# Nanobody edits at the surface of a bacterial DUF4258 protein

The target was a bacterial DUF4258 domain-containing protein, or possibly one domain of it.

Target sequence: MDYRLTRHAIEGLGERSIPLQLVEMVLADPEQQFEEDGLMVYQSRFEGTQGKTYLLRVFVNTAVSPARVVTVYRTSKLNKYWR

Starting nanobody, numbered sequentially along the chain: QVQLQESGGGLVQAGGSLTLSCAVSGLTFSDYVMGWFRQAPGKEREFVAAILTNPSAAYYTDSVKGRFTISRDNAKNTVFLQMNSLKPEDTAVYYCAALRRGQFLSIYEASKYLYWGQGTQVTVSS

In silico complex, binder last:
């Protein structure tokens, strides 16, 4: 998928200490993808720096070309968001 | 039990080609990132290539880009390393290894791979 990150998403990566490489790998090989509130969500579990499992959630506006990554965050609340 | 078996190593002239194979059993192959590592005598094991569960997502160390191609056949539980334009510095024991898919940040780190093959020797003569 051809995509660009918005300024908001780039700033969010820095604020949340999320490596861009992780976002790129999740978008290349998502464990789950589905639509939520008009955006596509691409998400995968990953191991954090201390061995704890997180879910990376990547929100993408696929209605434009190239697609726009709008928001990225990680969460430890897997049960809440895992489909 | 998990088994990884490499094959296809041997002696080849510089500029030649080899194809390595790794047959995998005892795990759900589609849940694993597959990697190739190599170790020359007296050196540490080093990353060569990895392929995600999506066969189109492959990563390489700089010294092999354009010469080596990693691929996987999920129906046969097999990962391959096509090695072209071989050089004497590619001489090493090559290891196949498996990493759970959720450890994407660790694809370059040998210590994070759970399962390893026994290795196959590749020797490139000048």
């Amino acid at each position: 998928m051809d995509y660009r990150l918005t300024r908001h998403a780039i700033e969010g990566l820095g604020e949340r200490s999320i490596p861009l490489q992780l976002v790129e790998m999740v978008l290349a090989d998502p464990e789950q993808q589905f639509e939520e509130d008009g955006l596509m969500v691409y998400q995968s579990r990953f191991e954090g720096t201390q061995g704890k499992t997180y879910l990376l959630r990547v929100f993408v506006n696929t209605a434009v070309s190239p697609a726009r990554v709008v928001t990225v965050y990680r969460t430890s609340k897997l049960n809440k968001y895992w489909r | 039990q998990v088994q990884l078996q490499e094959s296809g190593g041997g002696l080849v002239q510089a500029g030649g080609s080899l194809t390595l194979s790794c047959a995998v059993s005892g795990l759900t192959f589609s849940d694993y990132v597959m990697g190739w590592f190599r170790q020359a005598p007296g050196k540490e094991r080093e990353f060569v290539a990895a392929i995600l569960t999506n066969p189109s997502a492959a990563y390489y160390t700089d010294s092999v880009k354009g010469r080596f191609t990693i691929s996987r056949d999920n129906a046969k539980n097999t990962v391959f390393l096509q090695m072209n334009s071989l050089k004497p510095e590619d001489t090493a024991v090559y290891y196949c290894a498996a990493l759970r898919r959720g450890q994407f940040l660790s694809i370059y780190e040998a210590s994070k791979y759970l399962y390893w093959g026994q290795g196959t020797q590749v020797t490139v003569s000048s």

All structures and changes in binding described here were computed, not measured.

## CDR3 and CDR2 around the target's M25 and E47

For F104R in the binder's CDR3, predicted binding improved greatly over the starting design. Phenylalanine had rested against the target's L22, M25, V26 and S44. Arginine stayed against M25 and hydrogen-bonded to S44 and the backbone of R45, suggesting that this site suits a long side chain with a polar tip. Elsewhere, the binder's R100 gained a salt bridge to the target's E47, while its Y108 lost a hydrogen bond to Q21. This variant became the current lead.

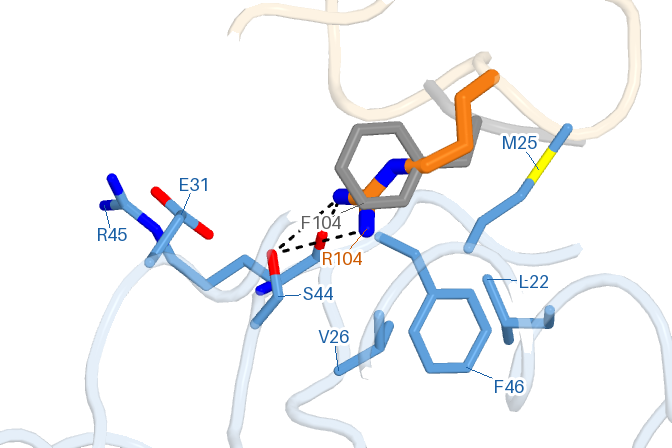
F104R near the target's L22, M25, S44 and R45, with the old side chain gray, the new one orange and target residues blue. Throughout, dashed lines are the polar contacts of just the one model drawn; a bond that most other predictions lack is treated as absent in the text.

According to the model, L52F in CDR2 probably impaired recognition severely. Leucine had lain against the target's M25 and D29. The variant could not be placed reliably on the target, so crowding by the larger ring was only a possible explanation.

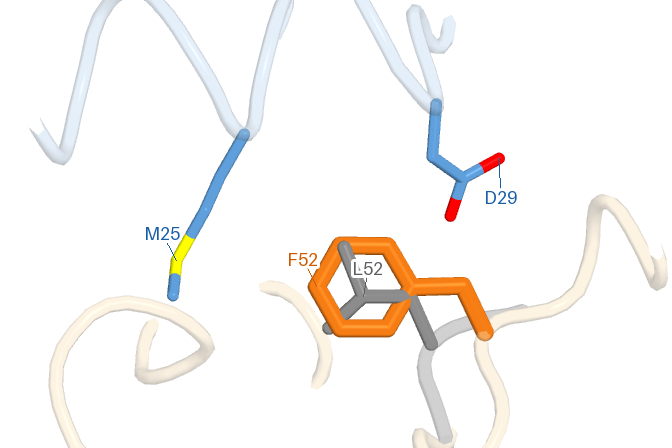
L52F beside the target's M25 and D29.

Y59I, also in CDR2, was a large predicted setback. Tyrosine had touched the target's M25, which the shorter, branched isoleucine may have been unable to reach. No dependable complex emerged to confirm this.

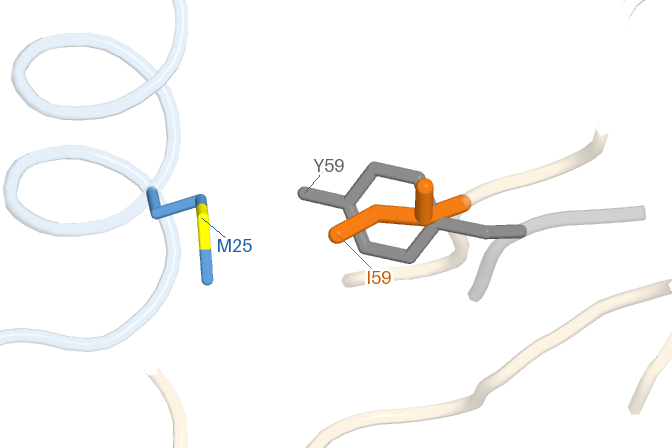
Y59I next to the target's M25.

The R100P change in CDR3 was predicted to hurt binding badly. It removed the arginine that paired with the target's E47 and left the binding geometry uncertain. Proline also restricts the backbone and lacks an amide hydrogen, so it may have distorted the loop.

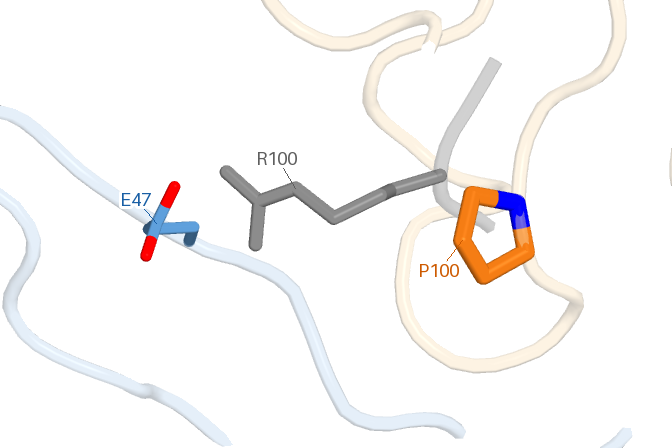
R100P near the target's E47.

With L52R and L105F together, computed binding weakened sharply relative to the current lead. The binder's L52 had contacted the target's M25 and D29, and its L105 the helical residues Q21 and L22. Both replacements were bulkier, but no reliable placement was found and their effects could not be separated.

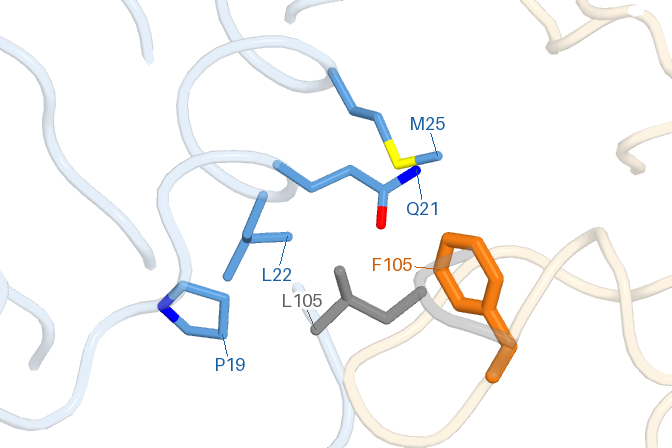
L105F near the target's P19, Q21, L22 and M25, with the variant laid onto the earlier design's pose.

## CDR loop positions in and beside the contact surface

In the model, S106G in CDR3 probably enhanced recognition. Neither serine nor glycine made lasting contact with the target, but the binder's Q103 regained a hydrogen bond to the target's E47 that had been present at the start. Glycine's backbone freedom may have let the loop settle more favorably. The edit was carried into the current lead.

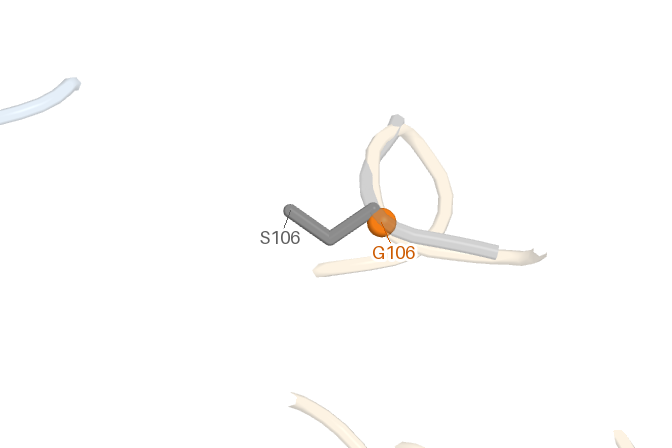
S106G, with no target residue close enough to be drawn.

L52S amounted to a major setback in predicted binding, and its position on the target was unresolved. Serine is small and polar, so it probably could not replace leucine's contact with the target's M25 and D29. Together with L52F, this suggested a narrow tolerance for size and shape.

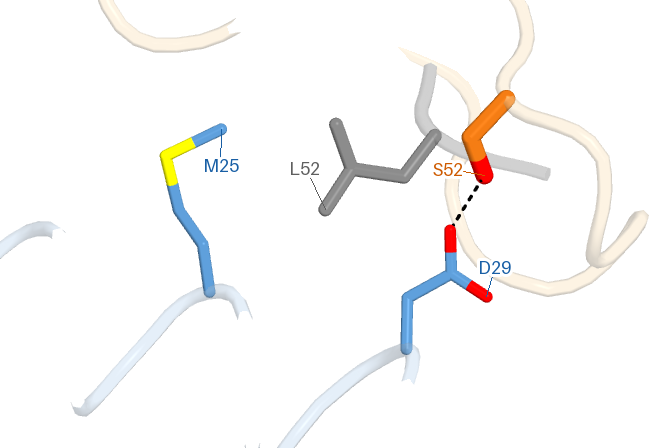
L52S beside the target's M25 and D29.

The paired N54S and G102V change was predicted to help binding. In CDR2, serine kept asparagine's contact and backbone hydrogen bond with the target's D29 but lost a hydrogen bond to the A28 backbone. In CDR3, valine preserved glycine's main-chain hydrogen bond with the target's E47 and added side-chain contact with the strand residues R45, F46 and E47. That added surface was a plausible source of the gain, although neither edit was tested alone. Both joined the current lead.

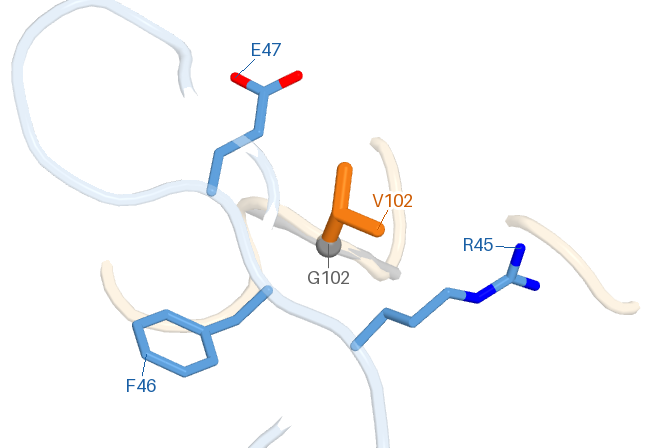
G102V against the target's R45, F46 and E47.

For Y108T in CDR3, predicted binding was essentially unchanged. Tyrosine had only grazed the target's Q21, and threonine made no persistent contact, so the ring appeared to contribute little. The current lead kept Y108.

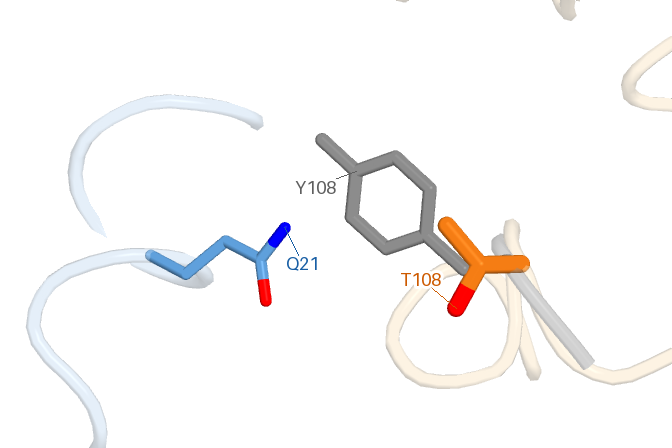
Y108T near the target's Q21.

## CDR3 across the target's helix and strand

By the model's estimate, R104L probably impaired recognition. Leucine retained contact with the target's L22 and M25 but could not form arginine's hydrogen bonds to S44 and the R45 backbone. The binder's Q103 also lost its bond to E47. A shift of the binder's L105 from Q21 to F46, and a restored bond from its Y108 to Q21, apparently did not compensate.

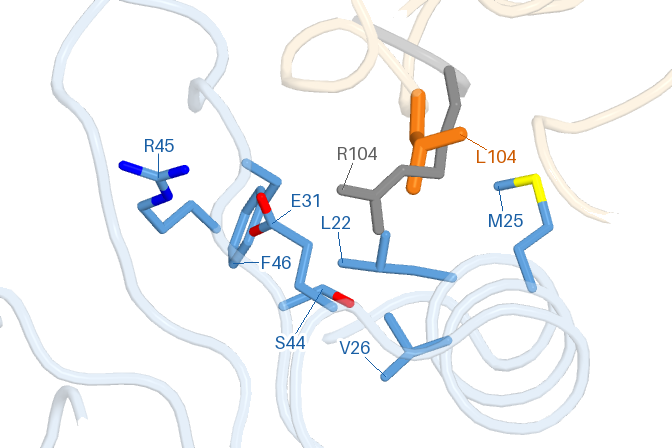
R104L among the target's L22, M25, S44 and R45.

R101K was a neutral change in the prediction and was not adopted. Lysine reproduced arginine's salt bridge with the target's D29 and its hydrogen bond to that residue's backbone, losing only the contact with E31. A flexible, positively charged side chain seemed sufficient here.

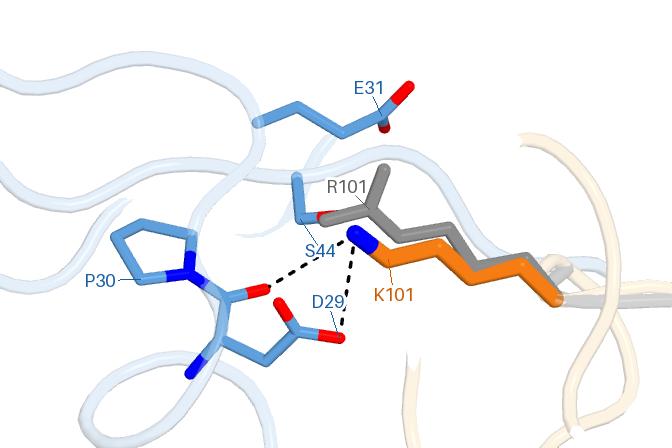
R101K near the target's D29, P30, E31 and S44.

The combined S54D and R104K change was expected to hurt binding. Aspartate kept serine's contacts but placed a negative charge beside the target's acidic D29. Lysine still reached the target's M25 and R45 backbone, but lost the L22 contact and the S44 hydrogen bond, and the binder's Q103 no longer bonded to E47. Charge repulsion, the loss of arginine's broader hydrogen-bonding tip, or both could have been responsible.

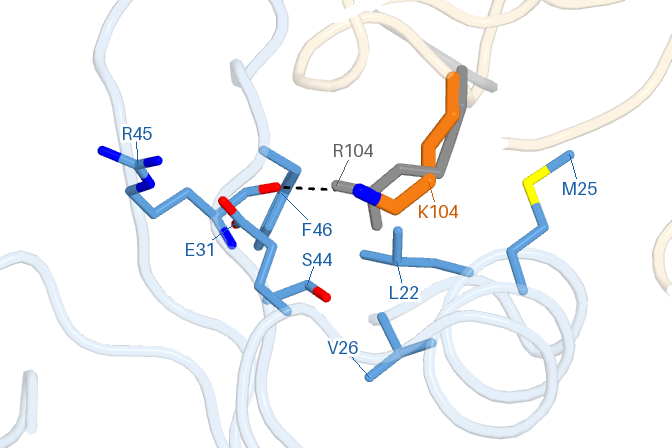
R104K among the target's L22, M25, S44 and R45.

With R104H and Y108G, modelled binding fell far below that of the current lead. Histidine touched the target's L22 and M25 without bonding to S44 or R45, and glycine gave up tyrosine's marginal contact with Q21. The binder's R101 gained a salt bridge to E31. The earlier single edits pointed toward position 104 as a cause, but glycine at 108 may also have loosened the loop.

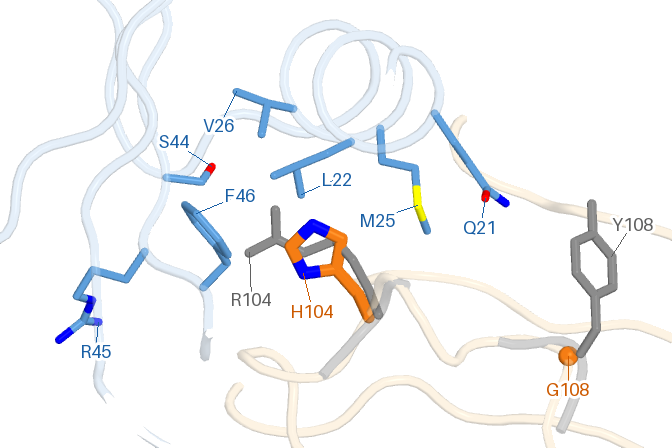
R104H and Y108G near the target's Q21, L22, M25, S44 and R45.

## CDR2 and CDR3 around the target's D29 and E47

According to the model, R100L probably left recognition intact. The salt bridge to the target's E47 disappeared, and leucine formed no stable contact in its place. The bridge therefore seemed dispensable, which made backbone disruption the likelier explanation for R100P. The current lead retained R100.

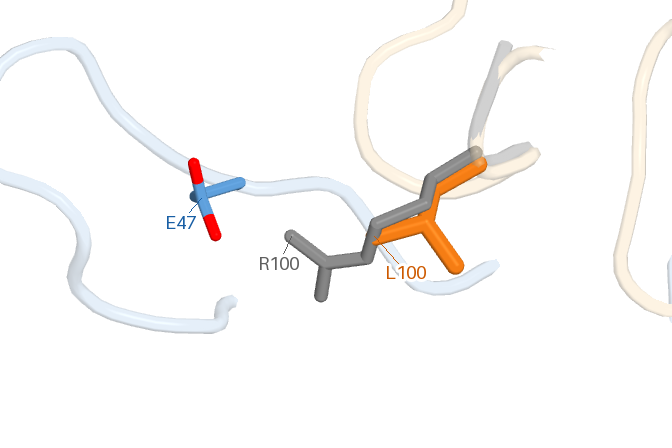
R100L near the target's E47.

L52F combined with A57L in CDR2 was a severe predicted setback. Phenylalanine still met the target's M25 and D29, and leucine pressed against A28, which alanine had only brushed. The binder's R104 gained a bond to the D29 backbone, but its T53 lost its hydrogen bonding to D29 and its Y59 lost contact with M25. The added bulk may have displaced CDR2, consistent with the result for L52F alone.

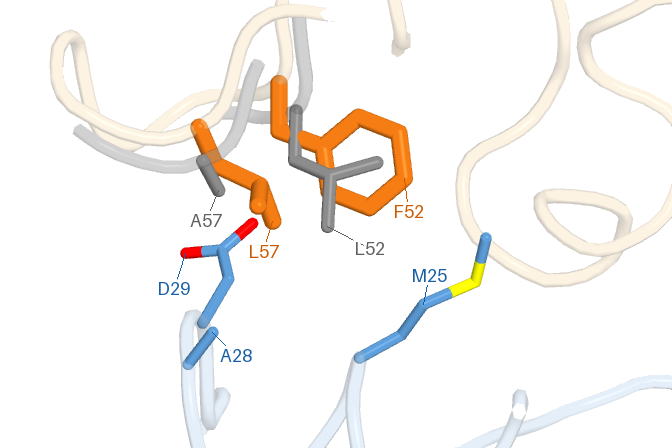
L52F and A57L beside the target's M25, A28 and D29.

The joint T53S and S54L change was computed to be neutral for binding and was not kept. Serine at 53 lost threonine's side-chain hydrogen bond to the target's D29, while leucine at 54 maintained contact with that residue. Both positions still bonded to D29 through the backbone, which may explain why different side chains were tolerated.

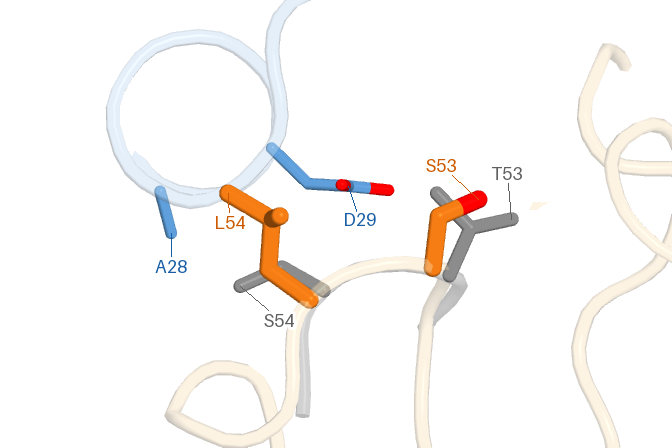
T53S and S54L near the target's A28 and D29.

For R104S, predicted binding weakened relative to the current lead. Serine touched only the target's M25 and was probably too short to bridge to S44 and R45. The binder's R101 moved from the target's D29 to E31 and the R45 backbone, bringing it close to the like charge of R45. The binder's Y59 also lost contact with M25.

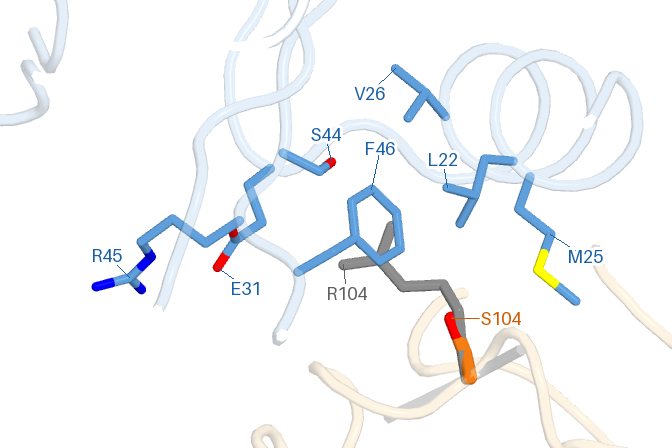
R104S among the target's L22, M25, E31, S44 and R45.

In the model, R100K with R104T probably impaired recognition greatly. Lysine at 100 only skimmed the target's E47. Threonine at 104 kept the M25 contact but lost those with L22, S44 and R45, and the binder's L105 left Q21. Because R100L had been tolerated, position 104 was the likelier cause, although the edits were not separated.

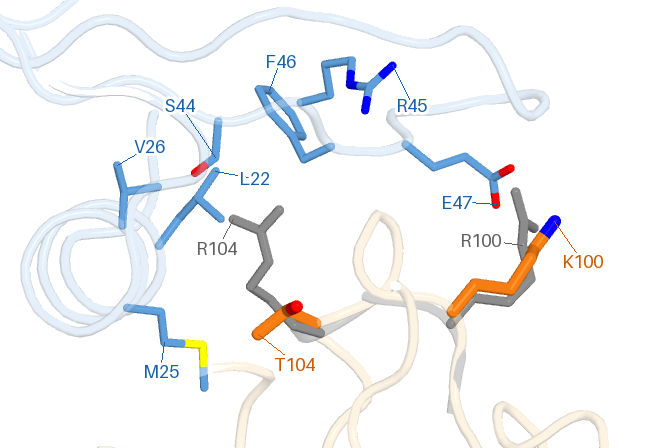
R100K and R104T near the target's M25, S44, R45 and E47.

## The whole interface

The best design carried N54S, G102V, F104R and S106G. It was predicted to bind far better than the starting nanobody, and its interface was modelled with confidence.

Final sequence: QVQLQESGGGLVQAGGSLTLSCAVSGLTFSDYVMGWFRQAPGKEREFVAAILTSPSAAYYTDSVKGRFTISRDNAKNTVFLQMNSLKPEDTAVYYCAALRRVQRLGIYEASKYLYWGQGTQVTVSS

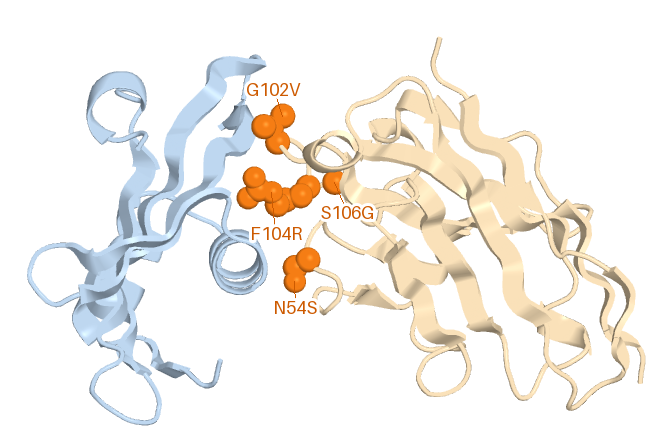
The final complex, with the target pale blue, the binder pale orange and side chains that differ from the start shown as orange spheres.

The predictions favored a binder that linked the target's L22 and M25 helix to its S44–E47 strand. Arginine at binder position 104 did this best, lying against the helix while hydrogen-bonding to the strand. Aromatic, aliphatic and short polar residues fared worse there, as did lysine in a paired edit. Nearby, the favored loop had valine at 102 against the strand, adopted together with S54, and glycine at 106.

Around the target's M25 and D29, the predictions favored leucine at binder position 52, tyrosine at 59, a positive residue at 101 and backbone hydrogen bonds from 53 and 54. The binder's L105 and I107 added nonpolar contact with the helix, although neither was varied alone. Positions 100 and 108 accepted leucine and threonine, respectively. The predictions argued against bulkier or small polar residues at 52, isoleucine at 59, proline at 100 and, less certainly, a negative charge at 54 beside the target's D29.